Fitting a nanobody to a mixed aromatic and polar surface

A surface that mixes aromatic and aliphatic side chains with amides and charges poses a chemical problem: a binder must displace water from it while compensating any polar groups it buries. The site considered here, formed by loops and helical segments of a nucleotidyltransferase family protein from an unclassified Flavobacterium, is of this kind.

The target sequence is: MSSFGLSSNYITKINSVFHQYFNIDEVIIFGSRAKGNYRDNSDIDLAIKGKLIDLSTLQQIENKLEELYIPNFIDLIIFDKIENPHLVNHINRVGKQFYKKGKSY

The starting nanobody (VHH) is: QVQLVESGGGLVQAGGSLRLSCAASGRTSSIHVMGWFRQAPGKERDIVAAILPSSGSTYYADSVKGRFTISRDNAKNTVYLQMNSLKPEDTAVYYCNAAPYVLDFGTEGSSWGQGTQVTVSS

Co-folded model of the target and the binder:
Amino acid sequence: MSSFGLSSNYITKINSVFHQYFNIDEVIIFGSRAKGNYRDNSDIDLAIKGKLIDLSTLQQIENKLEELYIPNFIDLIIFDKIENPHLVNHINRVGKQFYKKGKSY
Amino acid sequence: QVQLVESGGGLVQAGGSLRLSCAASGRTSSIHVMGWFRQAPGKERDIVAAILPSSGSTYYADSVKGRFTISRDNAKNTVYLQMNSLKPEDTAVYYCNAAPYVLDFGTEGSSWGQGTQVTVSS
Repeated sequence: MSSFGLSSNYITKINSVFHQYFNIDEVIIFGSRAKGNYRDNSDIDLAIKGKLIDLSTLQQIENKLEELYIPNFIDLIIFDKIENPHLVNHINRVGKQFYKKGKSY
Repeated sequence: QVQLVESGGGLVQAGGSLRLSCAASGRTSSIHVMGWFRQAPGKERDIVAAILPSSGSTYYADSVKGRFTISRDNAKNTVYLQMNSLKPEDTAVYYCNAAPYVLDFGTEGSSWGQGTQVTVSS
């Protein structure tokens, strides 16, 4: 069975990108796919936790994710740089682990 | 081209301290990340610490957190590794590395120093 309404193939492809970065500790899925009220075309909302993840690094990750040609939009944010406290609370409340460094995917 | 020169290695008693320096020259404006790897005998090179010179943001391997501190002097294009509470397990050749992107750090897209030996005696 897929997780978050995503095929295991898509999840494996996305996590293969994160695995390339020594400085990504964890990625949290949030939004409708974490809550379970998603549609097939819902975005994939991901928050990255780690060190040394500046704008240049985020853009590089985004470019690699685009090369996977997954049809859903992947909305990627840096958790520690979120300024909206309501978004932080949402992620802390409903977010689920999508990637963890050192775990097999 | 970026050239990196390490210094500050040596022999130290367990529990002691050393401070490594890495001076960058050449096309230093292309450097986005700098830091240190180490290679013990019979092992692969492992990351030790990294810093983004522009922001001062840092990264430490778990094995050195709380004991090692990476810092920078941007006017000198130099990074430092302060190594405190040294253990025999820290014995290695320490290599400086600098890269234009975080993904390139420690890879073929980066620049390496020649290395400096650190030996920690029991």

All structures and outcomes below reflect a computational model's assessment of the interface, and none was measured in a laboratory. Residues are numbered sequentially along each chain, without an antibody numbering scheme. Every mutation is in the binder, and each variant is compared with the parent sequence, meaning the best design up to that point.

1. The mutation p.Val102Glu places a carboxylate in CDR3, where valine rests against target Phe22. The predicted effect is strongly negative. No reliable binding arrangement emerges, plausibly because a charge is costly to desolvate beside an aromatic ring.

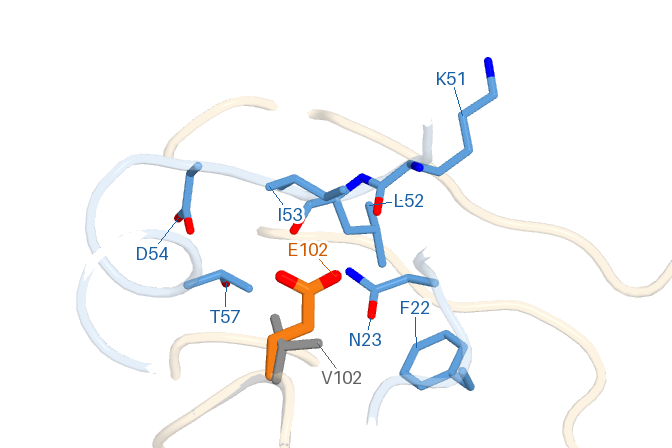
The p.Val102Glu variant is overlaid on the parent's pose, with the old side chain gray, the new one orange and target residues, including Phe22, Asp54 and Thr57, blue. These views use one predicted model apiece and draw its polar contacts as dashes; the text counts only contacts that most of the models share.

2. In CDR2, p.Leu52Val shortens a side chain that contacts target Leu52 and Asp54. This is expected to reduce affinity greatly. The nanobody can no longer be placed with confidence, which suggests that hydrophobicity is insufficient here without the reach or shape of leucine.

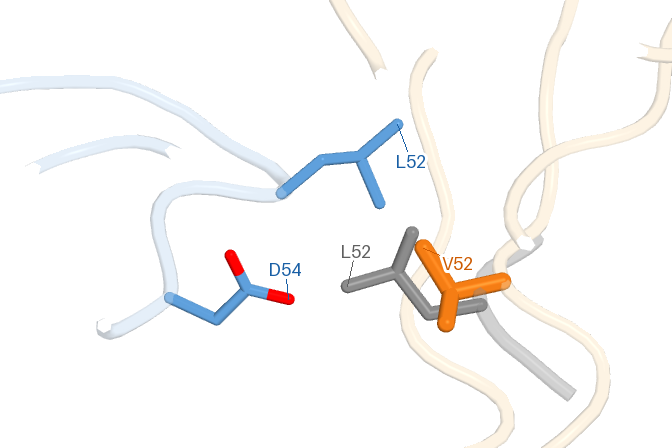
The mutation p.Leu52Val is shown with target Leu52 and Asp54.

3. This variant combines p.Val33Ile in CDR1, where valine makes no consistent contact, with p.Tyr101Asn in CDR3, where tyrosine grazes target Ser56 and Gln60. The predicted effect is positive, and both mutations enter the parent sequence. Ile33 reaches target Phe22, Asn101 only brushes Gln60, and binder Val102 gains contact with target Thr57. The extra carbon of isoleucine may improve coverage of the ring, although neither mutation is tested alone.

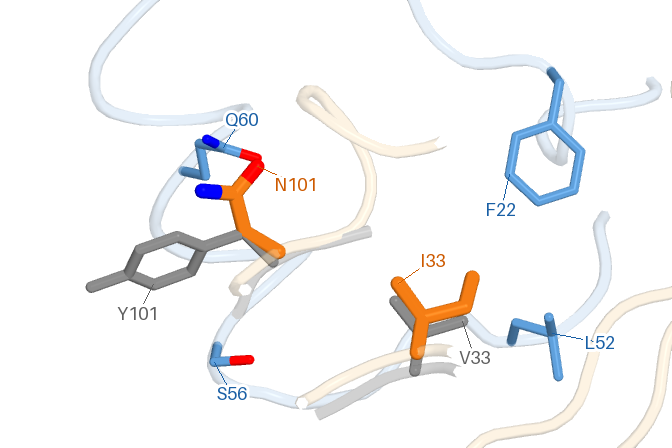
The mutations p.Val33Ile and p.Tyr101Asn appear with target Phe22, Leu52, Ser56 and Gln60.

4. Here p.Leu52Phe enlarges the residue facing target Leu52 and Asp54, while p.Leu103Ala truncates the CDR3 leucine lying against target Gln20, Tyr21 and Gln60. A large loss of affinity is expected. The modelled complex is too uncertain to interpret; crowding at the first position, lost packing at the second, or both could be responsible.

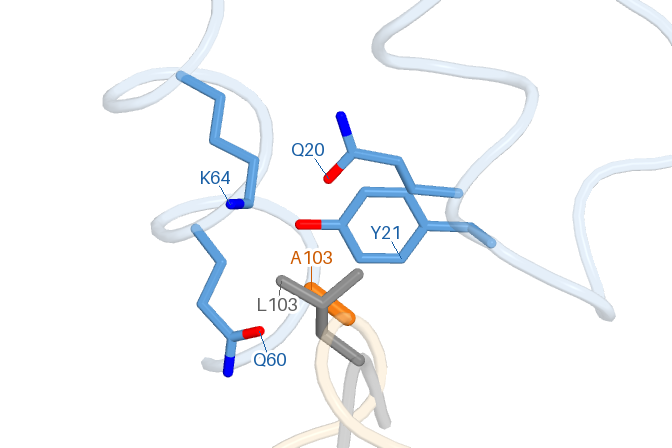
The mutation p.Leu103Ala is drawn beside target Gln20, Tyr21, Gln60 and Lys64.

5. With p.Leu103Pro, a cyclic residue replaces the leucine that meets target Gln20, Tyr21 and Gln60. The change is expected to reduce affinity. Proline retains Tyr21 and Gln60 but loses Gln20. The hydrogen bond from binder His32 to target Asp54 also disappears, as does the contact of binder Val102 with target Thr57, so proline may alter the loop as well as shorten its reach.

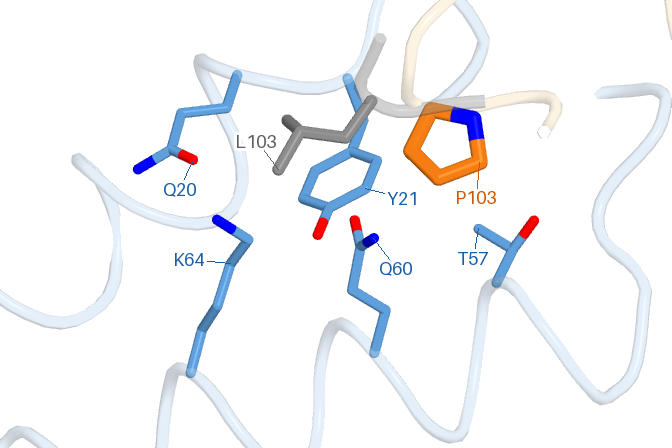
Target Gln20, Tyr21, Thr57, Gln60 and Lys64 are shown around p.Leu103Pro.

6. The mutation p.Ile33Arg introduces a long cation where isoleucine touches target Phe22. Predicted affinity falls sharply, and no dependable complex is obtained. Arginine can interact favorably with aromatic rings, but this position probably offers too little room or solvation for it.

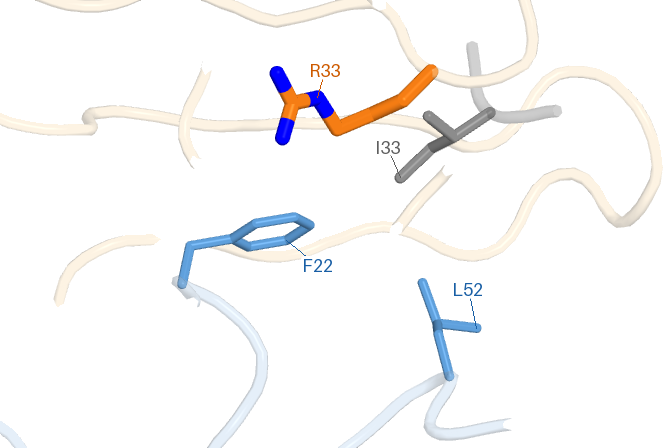
The mutation p.Ile33Arg appears with target Phe22 and Leu52.

7. In p.Val102Met, a flexible thioether replaces the branched side chain contacting target Phe22 and Thr57. The mutation is expected to enhance affinity and is carried forward. Methionine keeps both partners and adds target Tyr21, Asn23 and Leu52, while the backbone of binder Leu103 gains a hydrogen bond to target Gln60. A longer nonpolar chain appears to fill space that valine leaves open.

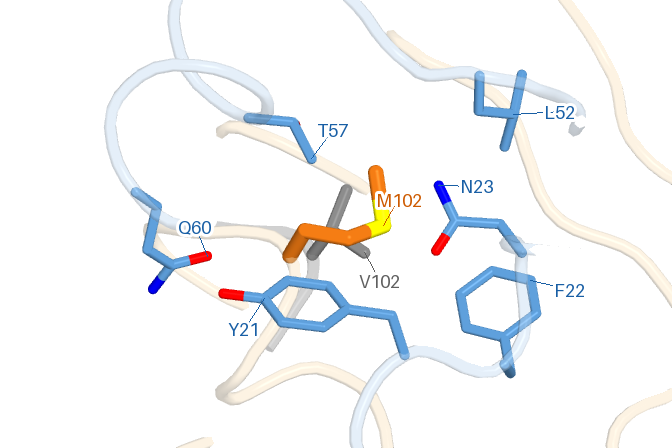
The mutation p.Val102Met is shown among target Tyr21, Phe22, Asn23, Leu52, Thr57 and Gln60.

8. The mutation p.Leu52Gln puts an amide where the binder's leucine lies against target Leu52 and Asp54. Its predicted effect is negative. Glutamine still contacts target Leu52 and hydrogen bonds to its backbone, but no longer meets Asp54. Binder His32 also loses its bond to Asp54, and binder Ile33 its contact with target Phe22. The new bond seemingly fails to repay the disturbed packing.

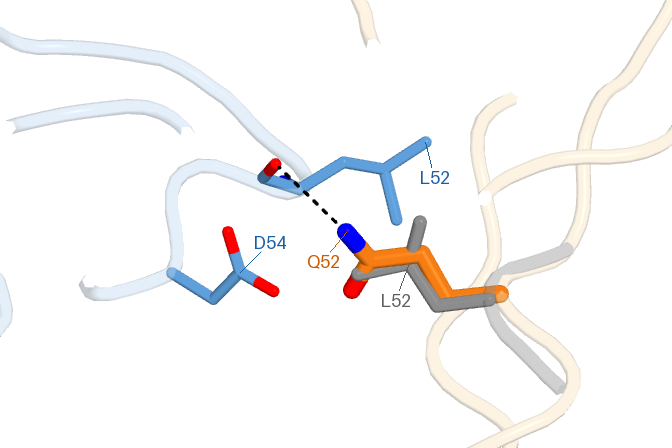
Target Leu52 and Asp54 are drawn beside p.Leu52Gln.

9. In CDR2, p.Tyr59Trp enlarges the ring that covers target Phe22, Lys51 and Leu52. Affinity is expected to rise, and tryptophan joins the parent sequence. It touches the same residues, while the hydrogen bond between binder His32 and target Asp54 is lost. The contacts alone do not explain the gain, though the broader indole may bury this patch more fully.

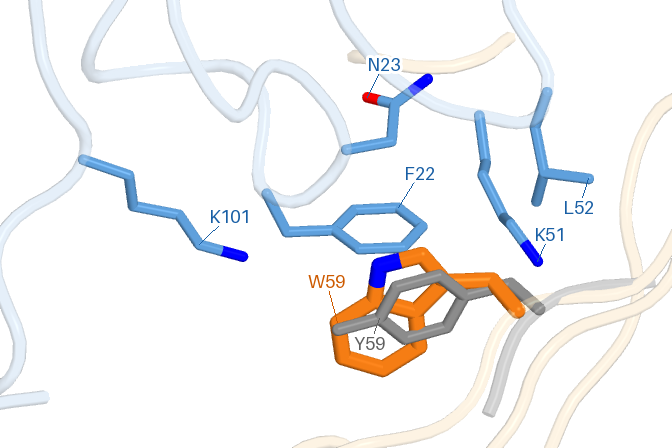
The mutation p.Tyr59Trp appears with target Phe22, Asn23, Lys51, Leu52 and Lys101.

10. The mutation p.Ser57Asn alters a CDR2 residue in marginal contact with target Leu52. The predicted effect is essentially neutral, and the parent sequence keeps serine. Asparagine makes the same glancing contact, as might be expected at the rim of an interface.

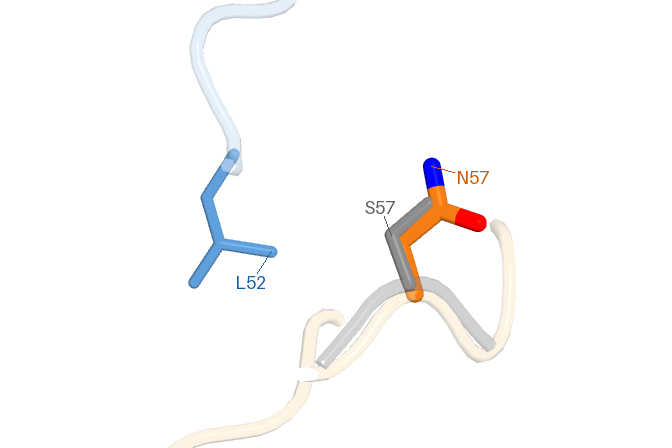
The mutation p.Ser57Asn is shown next to target Leu52.

11. Binder Leu103 now contacts target Gln20, Tyr21, Gln60 and Lys64, with a backbone hydrogen bond to Gln60; p.Leu103Gln makes it polar at similar size. This is expected to reduce affinity severely. Of those contacts only Lys64 remains, and binder Asn101 loses a hydrogen bond that it makes to Gln60 in the parent sequence, although binder His32 regains its bond to target Asp54. Despite its polar residues, this part of the target apparently prefers a hydrocarbon partner for its tyrosine ring and methylene groups.

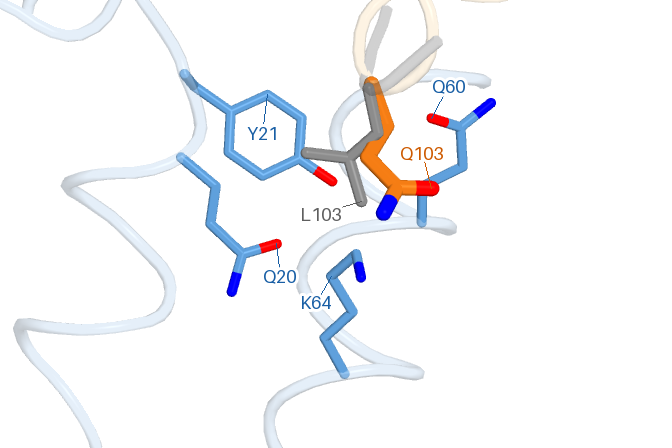
Target Gln20, Tyr21, Gln60 and Lys64 are shown around p.Leu103Gln.

12. This variant pairs p.Leu103Phe, at the leucine contacting target Gln20, Tyr21, Gln60 and Lys64, with p.Phe105Tyr, at a CDR3 ring resting on target Phe22. Together they have a negative predicted effect. Both positions keep their partners, the backbone bond to Gln60 persists, and binder His32 again bonds to target Asp54. The contacts therefore leave the decline unexplained, and it cannot be assigned to either mutation.

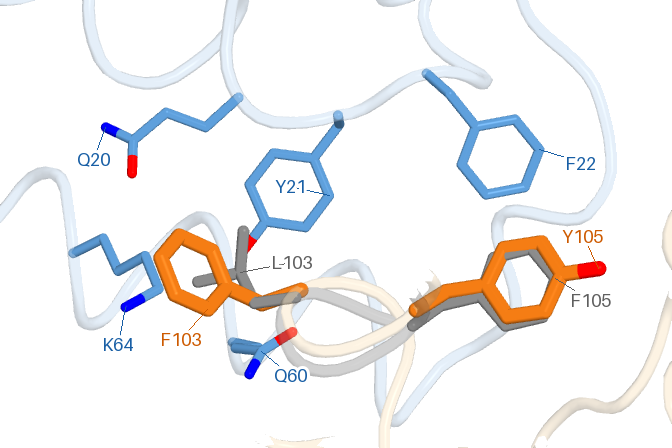
The mutations p.Leu103Phe and p.Phe105Tyr appear with target Gln20, Tyr21, Phe22, Gln60 and Lys64.

13. In CDR1, p.His32Asp changes a residue that skims target Asp54, Ser56 and Thr57, while p.Leu103Ala trims the leucine spanning target Gln20, Tyr21, Gln60 and Lys64. Much weaker binding is predicted. Asp32 has no persistent partner, Ala103 keeps only Tyr21, and the hydrogen bonds from binder positions 101 and 103 to Gln60 vanish. Lost packing is a likely contributor, and repulsion from target Asp54 may add to it.

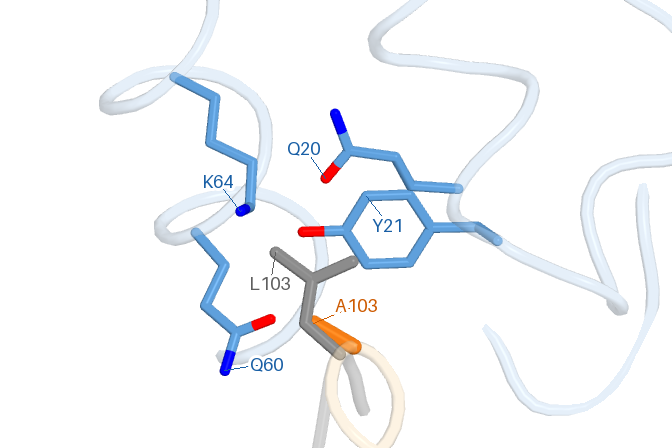
The mutation p.Leu103Ala is drawn with target Gln20, Tyr21, Gln60 and Lys64.

14. The mutation p.Phe105Asn exchanges the ring adjoining target Phe22 for a small amide. The predicted effect is markedly negative, and the binding geometry becomes uncertain. The binder's phenylalanine probably supplies nonpolar cover for Phe22 that asparagine cannot provide.

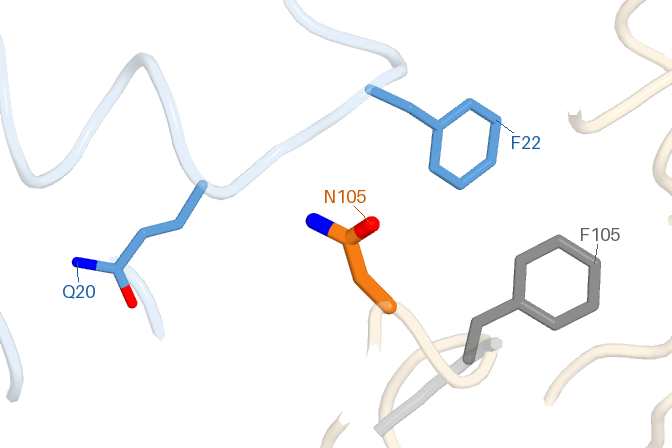
The p.Phe105Asn variant is overlaid on the parent's pose, with target Gln20 and Phe22.

15. Here p.His32Gln, at the histidine lightly touching target Asp54, Ser56 and Thr57, accompanies p.Thr58Gly, at a CDR2 threonine grazing target Lys51 and Leu52. The pair is expected to reduce affinity greatly. Gln32 brushes only Ser56 and Gly58 only Leu52, while binder Asn101 no longer rests against target Gln60. Such modest changes hardly account for the outcome; glycine may loosen CDR2, but its effect is not isolated.

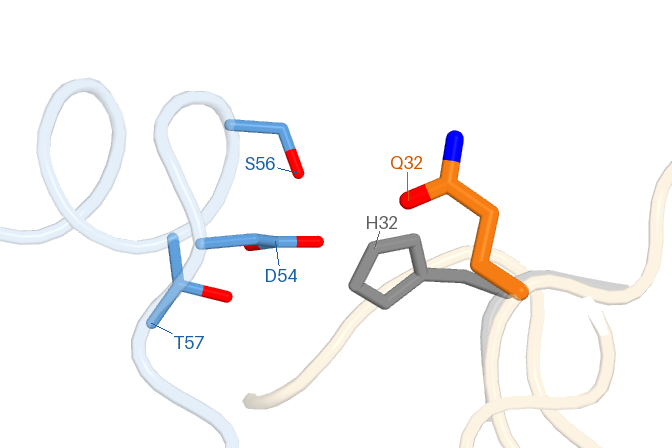
The mutation p.His32Gln is shown with target Asp54, Ser56 and Thr57.

16. With p.Met102Gln, a polar chain of similar length replaces the methionine lying among target Tyr21, Phe22, Asn23, Leu52 and Thr57. Affinity is expected to decline. Glutamine hydrogen bonds to target Asn23, Thr57 and the Leu52 backbone, yet keeps close packing only with Thr57. These bonds probably do little more than replace bonds to water, while contact with the aromatic rings is forfeited.

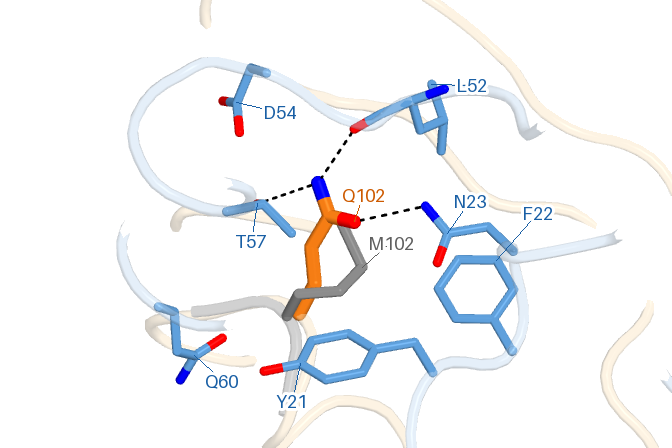
The mutation p.Met102Gln appears among target residues including Tyr21, Phe22, Asn23, Leu52 and Thr57.

17. The mutations p.Leu52Phe and p.Leu103Phe make two leucines aromatic, the first facing target Leu52 and the second target Gln20, Tyr21, Gln60 and Lys64. Their predicted effect is strongly negative, with no credible placement of the nanobody. Both variants containing Phe52 behave this way, which hints at crowding there, but each also changes position 103.

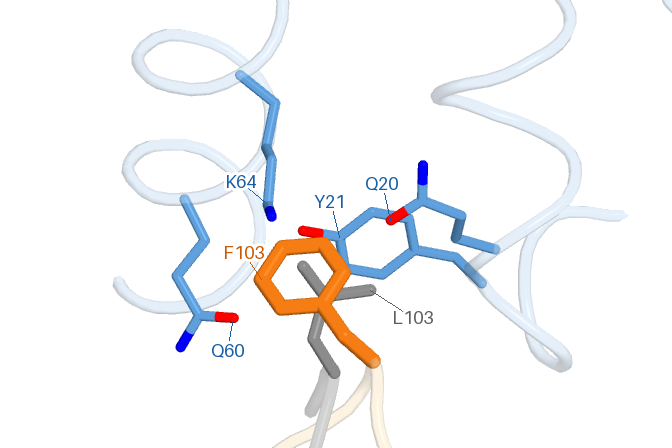
The mutation p.Leu103Phe is shown beside target Gln20, Tyr21, Gln60 and Lys64.

The best design overall is variant 9, which carries p.Val33Ile, p.Tyr59Trp, p.Tyr101Asn and p.Val102Met. Its interface is modelled with confidence, and it is predicted to bind far better than the starting nanobody.

Its sequence is: QVQLVESGGGLVQAGGSLRLSCAASGRTSSIHIMGWFRQAPGKERDIVAAILPSSGSTWYADSVKGRFTISRDNAKNTVYLQMNSLKPEDTAVYYCNAAPNMLDFGTEGSSWGQGTQVTVSS

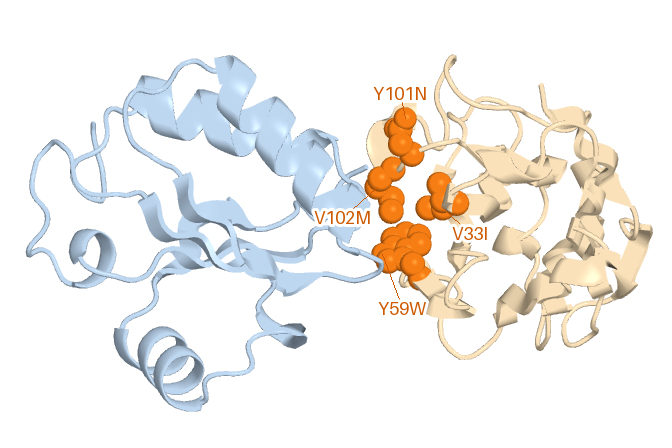
The whole final complex is shown with the target pale blue, the binder pale orange and the side chains that differ from the start as orange spheres.

The predictions favor a binder that surrounds target Phe22 with nonpolar side chains, here Ile33, framework Ile47, Ala50, Trp59, Met102 and Phe105. Within this group, they prefer a broad aromatic ring at position 59 and a long, flexible, nonpolar chain at 102, and they support keeping phenylalanine at 105. Leucine is the best residue examined at binder position 52, against target Leu52, and at 103, against target Gln20, Tyr21, Gln60 and Lys64. Hydrogen bonds to target Gln60 from binder Asn101 and the Leu103 backbone complement this packing, while position 57 accepts either serine or asparagine.

The predictions disfavor arginine at binder position 33, glutamate at 102, shorter side chains at 52 and 103, and amides in place of the nonpolar residues at 52, 102, 103 and 105. Enlarging either leucine to phenylalanine, or changing His32 and Thr58, also warrants caution, although that evidence comes only from combined mutations. At this site, well-fitted nonpolar contact is expected to be worth more than hydrogen bonds gained at its expense.